The target was a bacterial CENP-V/GFA domain-containing protein.

Target sequence: MNVKYSGQCLCGEISYSVDIEPMFTGNCHCKDCQRSSGSAFIPAMIFPEKNVAVSGEVKYFESQADSGHMHKRGFCPNCGSQLFARFSNMPGVLGIKAGTLDDSSNYVPKLDFHVGSAAPWDFMNPDLPKKKGSAQS

Starting antibody Fv, with each chain numbered sequentially: VH: QVQLVQSGAEVKKPGSSVKVSCKASGYIDGVPLIHWVRQAPGQGLEWMGVILIVFGSADYNQRFKGRVTITADESTSTAYMELSSLRSEDTAVYYCAREDPDKVALAYWGQGTLVTVSS VL: DIVMTQTPLSLSVTPGQPASISCRSSRSLVQLDGDSLLHWYLQKPGQSPQLLIYKASNRAIGVPDRFSGSGSGTDFTLKISRVEAEDVGVYYCSQSRTLQVTFGQGTKLEIK

Folding the sequences together gives this model.
Amino acid sequence: MNVKYSGQCLCGEISYSVDIEPMFTGNCHCKDCQRSSGSAFIPAMIFPEKNVAVSGEVKYFESQADSGHMHKRGFCPNCGSQLFARFSNMPGVLGIKAGTLDDSSNYVPKLDFHVGSAAPWDFMNPDLPKKKGSAQS
Amino acid sequence: QVQLVQSGAEVKKPGSSVKVSCKASGYIDGVPLIHWVRQAPGQGLEWMGVILIVFGSADYNQRFKGRVTITADESTSTAYMELSSLRSEDTAVYYCAREDPDKVALAYWGQGTLVTVSS
Amino acid sequence: DIVMTQTPLSLSVTPGQPASISCRSSRSLVQLDGDSLLHWYLQKPGQSPQLLIYKASNRAIGVPDRFSGSGSGTDFTLKISRVEAEDVGVYYCSQSRTLQVTFGQGTKLEIK
């Protein structure tokens, strides 16, 4: 079993390991991602859930997206760190927030998306492709 | 009930391209991963690639890299497979298949699309 | 690439008799949580493949209990306790441990 990535919450009570390259990487600048993180964007990595092992008790906050799909944001109930995302329109897929990686150099974003919702102080890498809406917009 | 409906059979000349569609339908809330598998006459199953529909992110069998392009339209839950620079050995039935997230197996298969490459 | 090797490639079985198909992978198919991501498919003549066994030993919905799968890691077996005429077709093992799915060569089962 070859672990490729590992990460944890601030307090260390939740940790994870991943044995595959991500299916998608990108920075989400949508308003929900801003509010949930308290930041300009979420650096997202998308994996098959089968390839992620999680230790510790993750609590989820559920919300409904404008599309009608449910979005679950997983966090550490002890320290508040946001680590994971699950989506009702992507069963069997787990999002990991790259700020929780043990080695931050392992995150290489492919694009910025939902930049139409970005804050005016959100300074982005100009060399990354930009999508006003979703990653496929 | 998930149903995968593919576009109809195609006859193509060598050197041209073919684009096969696969529409996921039925009473479910999304189809995250669509795989493409082909089967030449009298031969076994050969995996071509997979796409994550919501993000349009695809991964390919390297044997087809440069000739296969897999795309998706999230709004219609449709995946597409385009194979370019066709040769006679590309004559095959092309299947799409959906991974069941709990079984982690290809539980749902389209009806197949016969692509015949002849001059 | 994970190579999947099936034996035998062809079986001719008297109705009512058992059948056994072996599948070997070039690398372990055990995922981080302990499951072996090995699956069996049956392709009946003129049909699309259909899922028969998932995660080495679990029968898919509607699959008769005369079908059973066993094994873990790299060595797996599909058994049919009593072969019936409807079992004719080609059996494939397949792994989903990586994003690239690979299949065994197939085992053609015939009634003699």

All structures and outcomes below came from computed predictions of the interface, not from measurements of binding.

## Mutant 1: light 32

Changing light valine's larger relative, leucine 32, to valine in CDR-L1 scored above the starting design. Light Leu32 had rested against target Met1, Asp19, Val52 and Ala53, whereas the shorter valine reached only Met1 and Ala53. With nothing gained, the contacts did not explain the improvement. This mutant became the working design.

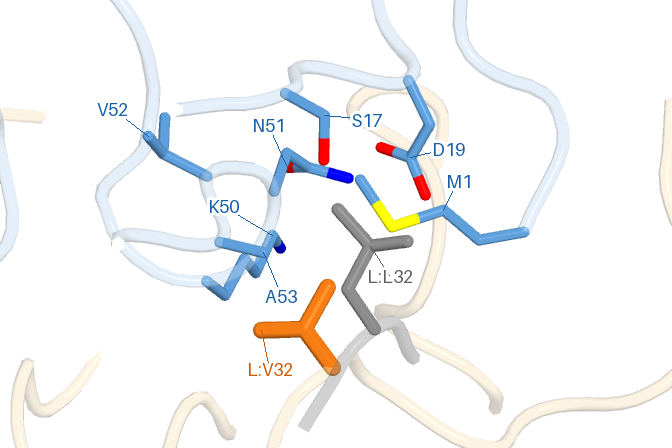
Light leucine 32 to valine, with the old side chain in gray, the new one in orange, and target residues including Met1, Asp19, Val52 and Ala53 in blue. Dashes in these pictures mark polar contacts in a single prediction; the text goes by what most predictions agree on, which may be fewer bonds.

## Mutant 2: heavy 101 and 104

Two CDR-H3 substitutions, heavy proline 101 to serine and heavy valine 104 to tryptophan, were together favored by the calculation. Heavy Ser101 hydrogen bonded to the backbone of target Pro91, where the proline had only packed. Heavy Trp104 kept the valine's contact with target Lys50 and spread onto Pro48 and Gly92, while heavy Pro32 lost touch with target Met90 and Pro91. The broad indole ring may have helped by covering more surface, but neither substitution was tested alone. Both were carried forward.

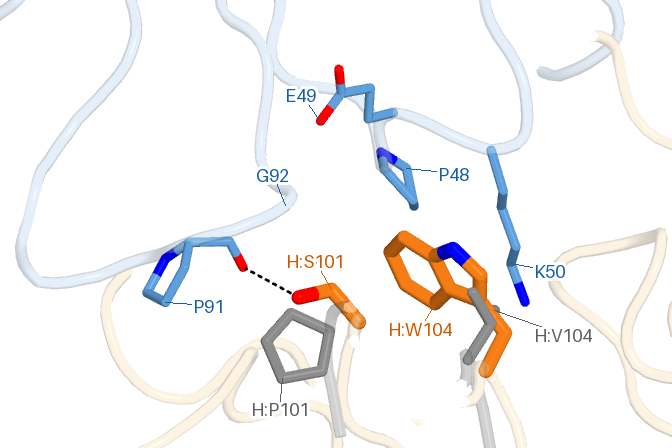
Heavy proline 101 to serine and valine 104 to tryptophan, beside target Pro48, Lys50, Pro91 and Gly92.

## Mutant 3: light 96

Light serine 96 to glutamine, in CDR-L3, ranked worse than the working design. Either residue hydrogen bonded to target Lys50 through its backbone, so the longer side chain added nothing directly. Elsewhere, heavy Pro32 met target Met90, light Gln31 bonded to the backbone of target Lys50, and heavy Ser101 lost its bond to target Pro91. These mixed changes gave no clear cause, and the serine stayed.

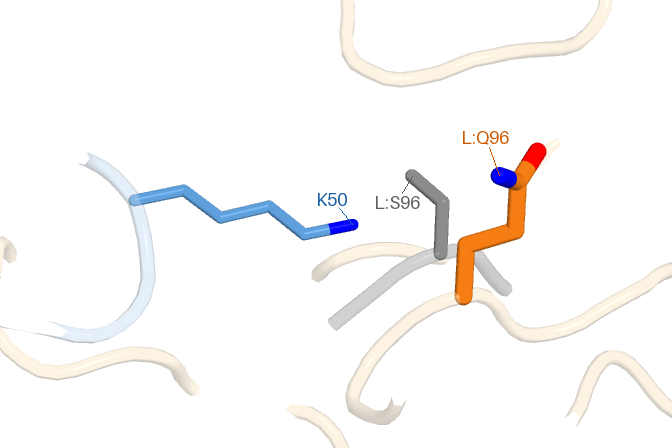
Light serine 96 to glutamine, next to target Lys50.

## Mutant 4: heavy 103

Heavy lysine 103 to leucine was predicted to be tolerated, leaving the ranking about level. Although it lay in CDR-H3, this position made no consistent target contact with either side chain, which probably explained why removing the charge mattered so little. The substitution was not kept.

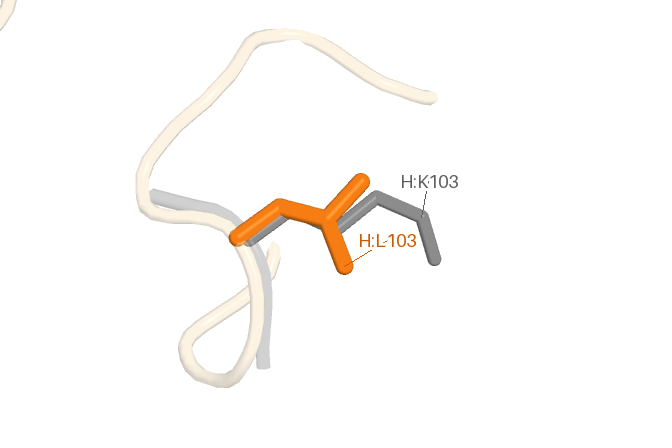
Heavy lysine 103 to leucine, with no target residue near enough to be shown.

## Mutant 5: heavy 33 and 54

Combining heavy leucine 33 to aspartate in CDR-H1 with heavy valine 54 to leucine in CDR-H2 scored far below the working design. Heavy Leu54 preserved the valine's packing against target Met90 and its backbone bond to target Gln136. Heavy Asp33, however, gave up the leucine's contact with target Met23 and only grazed Met90. Light Leu99 also came off target Met23, heavy Trp104 left target Pro48, and heavy Ser101 went from bonding with target Pro91 to packing against it.

Placing a carboxylate near nonpolar methionines was a plausible cause, since it would shed water without finding a partner, though the pairing left the blame uncertain. Both substitutions were dropped.

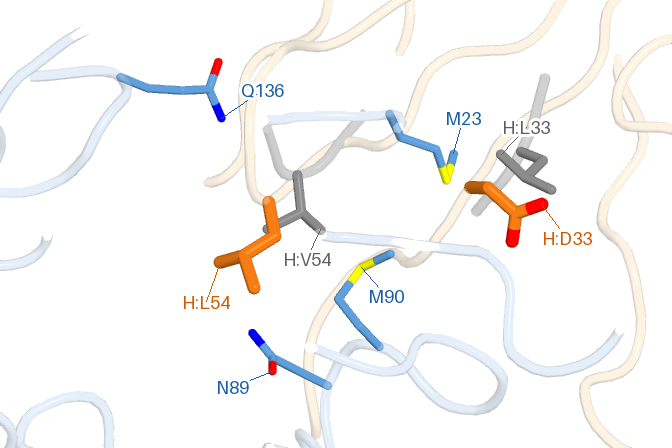
Heavy leucine 33 to aspartate and valine 54 to leucine, with target Met23, Asn89, Met90 and Gln136.

## Mutant 6: heavy 57

The calculation disfavored heavy serine 57 to arginine in CDR-H2. Like the serine, the arginine lay against target Met23 and hydrogen bonded to its backbone, but it also brought a positive charge close to target Lys110. Repulsion may therefore have contributed. The bond from heavy Ser101 to target Pro91 was lost as well, and the working design was unchanged.

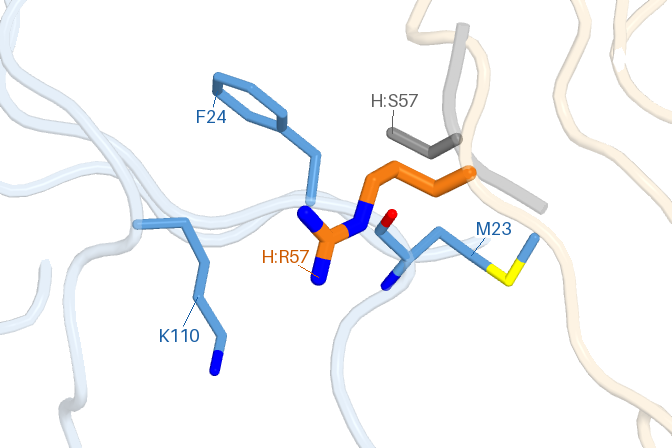
Heavy serine 57 to arginine, near target Met23, Phe24 and Lys110.

## Mutant 7: heavy 101

Heavy serine 101 to alanine ranked about level with the working design. Without a hydroxyl, this CDR-H3 residue no longer bonded to the backbone of target Pro91 and merely brushed Pro91 and Gly92. That bond thus appeared dispensable, suggesting that the gain in mutant 2 came from adding the tryptophan, removing the proline, or both. Serine was retained.

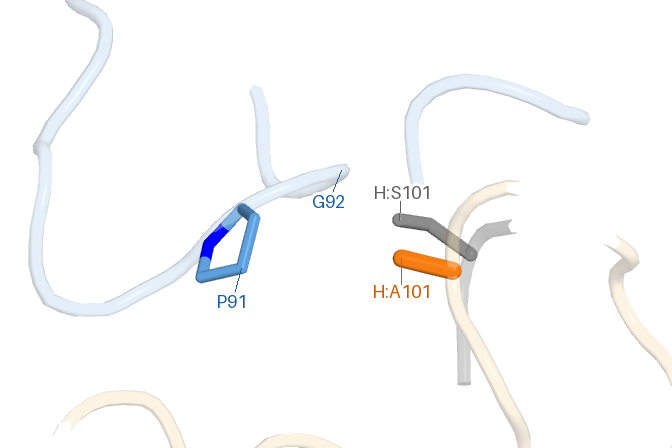
Heavy serine 101 to alanine, beside target Pro91 and Gly92.

## Mutant 8: heavy 55 and 99

Heavy phenylalanine 55 to histidine, made together with heavy glutamate 99 to serine, was predicted to be severely damaging. In the working design, heavy Phe55 of CDR-H2 sat against target Phe24, Ile46 and Met90, and heavy Glu99 of CDR-H3 formed a salt bridge with target Lys50. The mutant could not be placed reliably on the target, so its contacts were unknown. A more polar ring at a hydrophobic patch, the missing charge pair, or both could have been responsible. Neither substitution was kept.

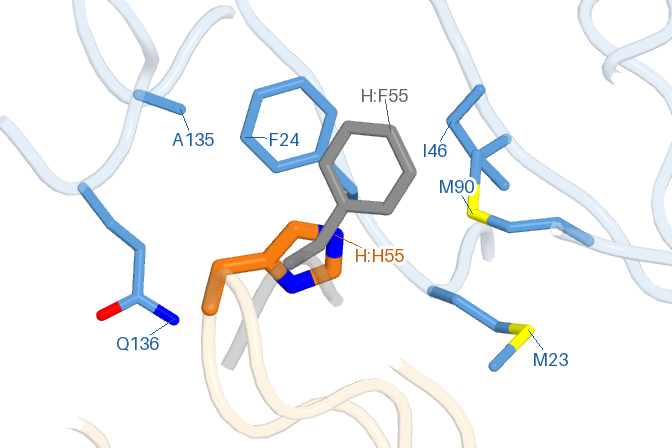
Heavy phenylalanine 55 to histidine, with target residues including Phe24, Ile46 and Met90.

## Mutant 9: heavy 52

In CDR-H2, heavy leucine 52 to glutamine scored below the working design. Both side chains touched target Met23, and the only contact lost was the apparently dispensable bond from heavy Ser101. A polar amide was probably a poorer neighbor for methionine than leucine's hydrocarbon had been. Leucine remained in place.

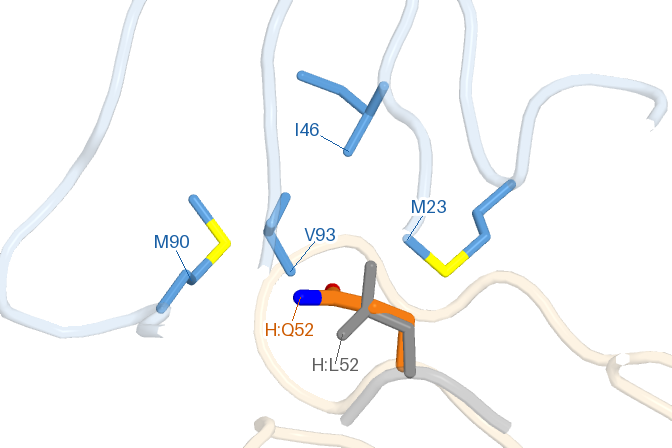
Heavy leucine 52 to glutamine, among target Met23, Ile46, Met90 and Val93.

## Mutant 10: heavy 55 and light 96

Pairing heavy phenylalanine 55 to leucine with light serine 96 to glutamate left the ranking essentially unchanged. Heavy Leu55 still covered target Phe24, Ile46 and Met90, suggesting that an aromatic ring was not essential. Light Glu96 kept the backbone bond to target Lys50 and added a salt bridge to it, but heavy Glu99 lost its own bridge to that lysine.

Heavy Pro32 picked up target Met90 and light Val32 picked up target Asn51 and Val52, while heavy Leu33 left target Met23 and heavy Ser101 lost its bond. Gains and losses may have canceled, and the pair was not adopted.

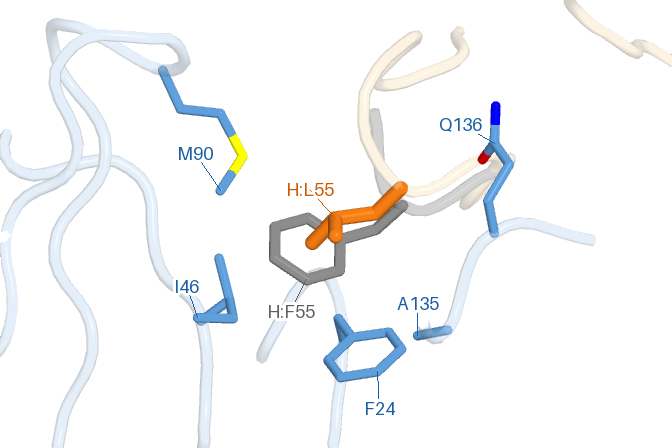
Heavy phenylalanine 55 to leucine, with target Phe24, Ile46, Met90, Ala135 and Gln136.

## Mutant 11: light 96

Light serine 96 to aspartate scored on a par with the working design. The aspartate retained the backbone bond to target Lys50 and formed a salt bridge with it. Heavy Pro32 gained contact with target Met90, as did light Thr98 with target Ile20, and heavy Ser101 traded its bond to target Pro91 for packing. Because heavy Glu99 already paired with the lysine, another acid may have offered little. Serine was kept.

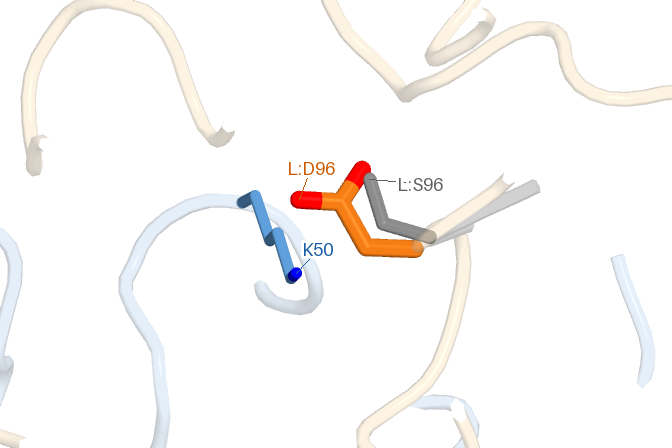
Light serine 96 to aspartate, beside target Lys50.

## Mutant 12: heavy 55 and 56

A mutant carrying heavy phenylalanine 55 to leucine and heavy glycine 56 to phenylalanine ranked worse. Heavy Leu55 again held the hydrophobic patch, and heavy Phe56 leaned on target Gln136, which the glycine had scarcely reached. However, heavy Ile53 lost its backbone bond to that glutamine. The heavy Ser101 bond also disappeared, while light Gln31 gained contact with target Lys50.

Since the leucine had been tolerated in mutant 10, albeit with another partner, the likelier problem was bulk replacing a flexible glycine in CDR-H2. Both substitutions were set aside.

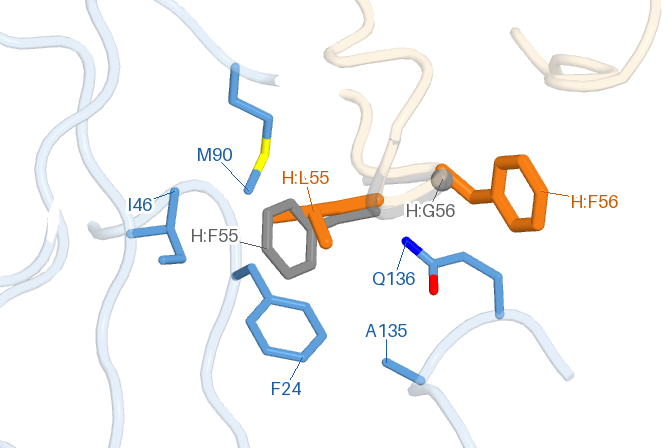
Heavy phenylalanine 55 to leucine and glycine 56 to phenylalanine, near target Phe24, Ile46, Met90 and Gln136.

## Mutant 13: light 97

Light arginine 97 to tyrosine, in CDR-L3, was disfavored by the calculation. The backbone bond to target Asn51 survived, but the salt bridge with target Asp19 became an ordinary hydrogen bond. Light Gln31 gained a bond to the backbone of target Lys50, and heavy Ser101 lost its bond. Losing the complementary charge at target Asp19 was the simplest explanation, and arginine stayed.

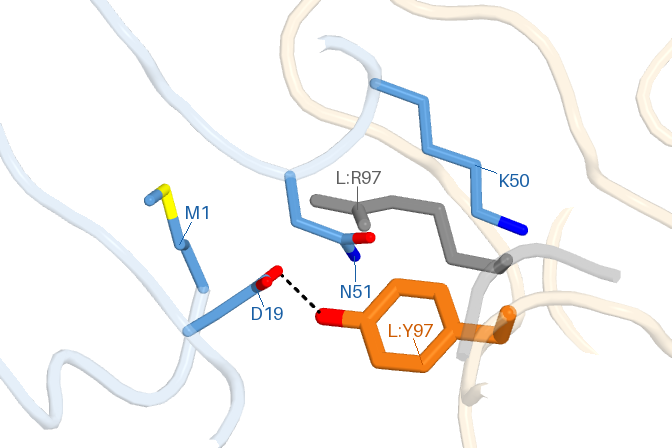
Light arginine 97 to tyrosine, with target Met1, Asp19, Lys50 and Asn51.

## Mutant 14: light 32

Returning light valine 32 to leucine was predicted to be tolerated, with no clear change in rank. The leucine touched target Asp19, Val52 and Ala53 instead of Met1 and Ala53, and the heavy Ser101 bond was absent. Valine's advantage in mutant 1 may therefore have depended on the original CDR-H3, or may not have been robust. The working design kept valine.

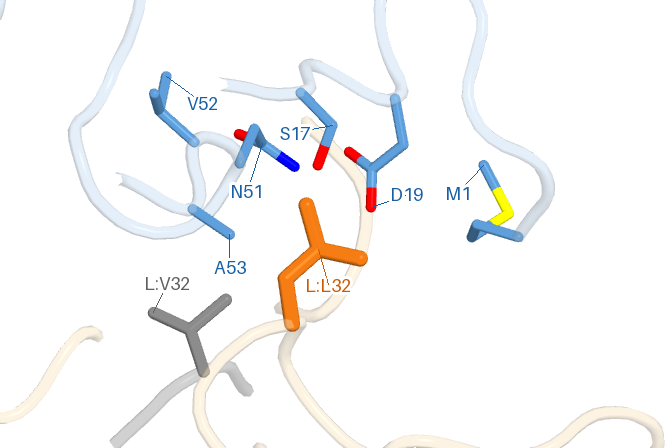
Light valine 32 to leucine, near target Met1, Asp19, Val52 and Ala53.

## Mutant 15: heavy 30

The calculation was indifferent to heavy glycine 30 to leucine in CDR-H1. Both residues only skimmed target Pro91, and heavy Ser101 again lost its bond to that proline. The added side chain apparently found little to cover at this edge of the interface, and it was not carried forward.

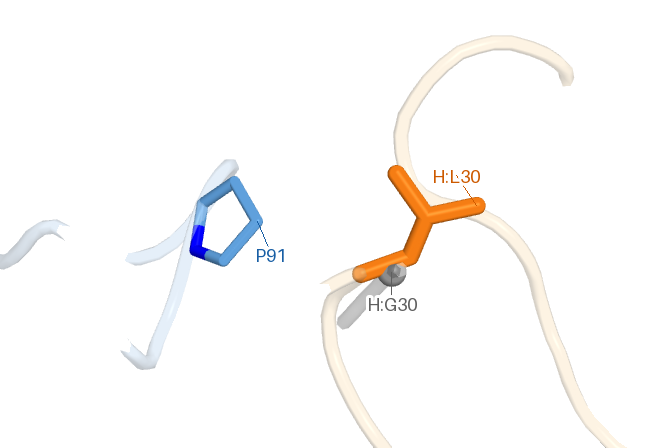
Heavy glycine 30 to leucine, next to target Pro91.

## Mutant 16: light 99

Light leucine 99 to histidine scored about the same as the working design. From CDR-L3, the histidine rested on target Met23 as the leucine had, and only the heavy Ser101 bond was lost. This position seemed able to accept a more polar side chain that preserved the packing. Leucine was retained.

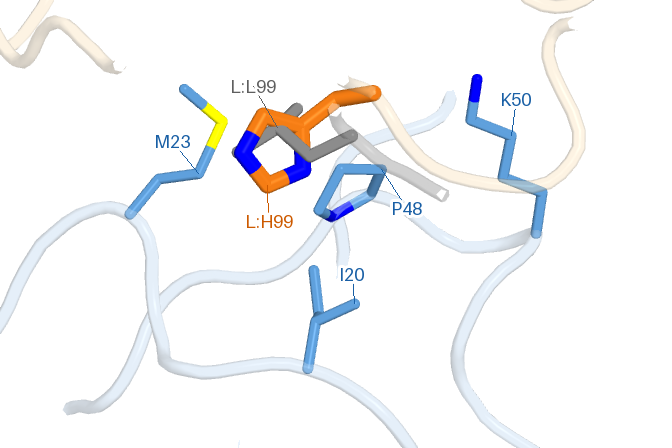
Light leucine 99 to histidine, with target Ile20, Met23, Pro48 and Lys50.

## Mutant 17: light 98

Light threonine 98 to asparagine, also in CDR-L3, was predicted to be advantageous. The threonine had made only glancing contact with target Lys50, whereas the asparagine bonded to that lysine through its backbone and also hydrogen bonded to target Asn51. Light Leu99 gained packing against target Ile20, and the heavy Ser101 bond was lost. The amide probably suited this polar, helical stretch of the target. The substitution joined the working design.

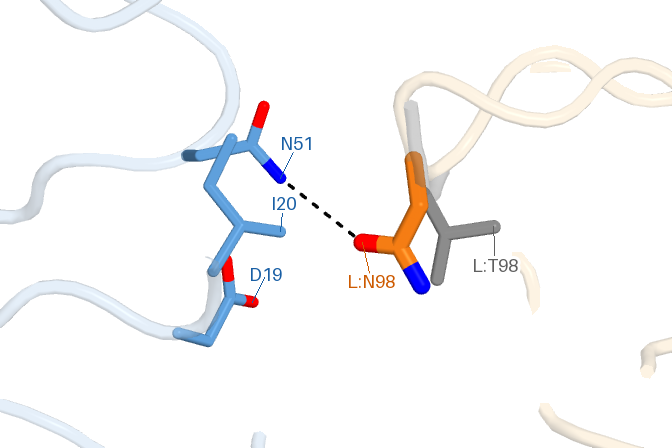
Light threonine 98 to asparagine, beside target Asp19, Ile20 and Asn51.

## The final design

Mutant 17 was the best design overall: VH: QVQLVQSGAEVKKPGSSVKVSCKASGYIDGVPLIHWVRQAPGQGLEWMGVILIVFGSADYNQRFKGRVTITADESTSTAYMELSSLRSEDTAVYYCAREDSDKWALAYWGQGTLVTVSS VL: DIVMTQTPLSLSVTPGQPASISCRSSRSLVQVDGDSLLHWYLQKPGQSPQLLIYKASNRAIGVPDRFSGSGSGTDFTLKISRVEAEDVGVYYCSQSRNLQVTFGQGTKLEIK

It ranked far better than the start and had a confidently predicted interface. It carried heavy proline 101 to serine, heavy valine 104 to tryptophan, light leucine 32 to valine and light threonine 98 to asparagine.

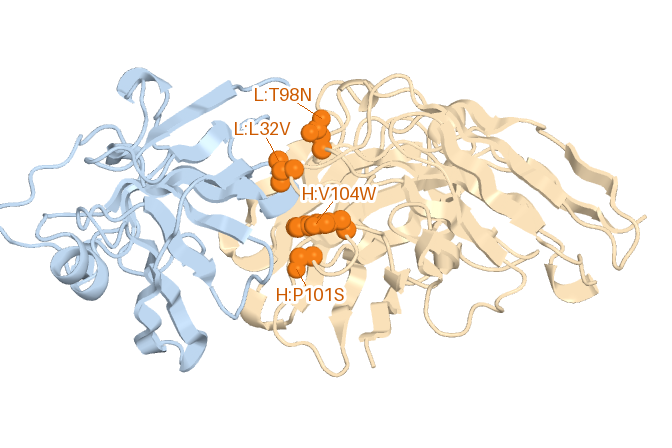
The whole final complex, with the target in pale blue, the binder in pale orange and the side chains that differ from the start as orange spheres.

## What the target wanted from a binder

The predictions favored hydrophobic cover over target Met23, Phe24, Ile46 and Met90, supplied by heavy Leu33, Leu52, Val54 and Phe55 with light Leu99. Alongside it, the backbones of heavy Ile53 and Val54 bonded to target Gln136, and the small heavy Ser57 bonded to the backbone of target Met23.

At the polar part of the site, they favored an acid facing target Lys50 (heavy Glu99), a positive charge facing target Asp19 (light Arg97) and an amide facing target Asn51 (light Asn98). A broad aromatic at heavy 104 was favored together with replacement of heavy Pro101.

The calculation disfavored glutamine at heavy 52 or light 96, arginine at heavy 57 and tyrosine at light 97. Paired substitutions also argued, less directly, against a charge at heavy 33, bulk at heavy 56, and making heavy 55 polar while removing the acid at heavy 99. An extra acid near target Lys50, or leucine at the peripheral heavy positions 30 and 103, brought no predicted gain in binding.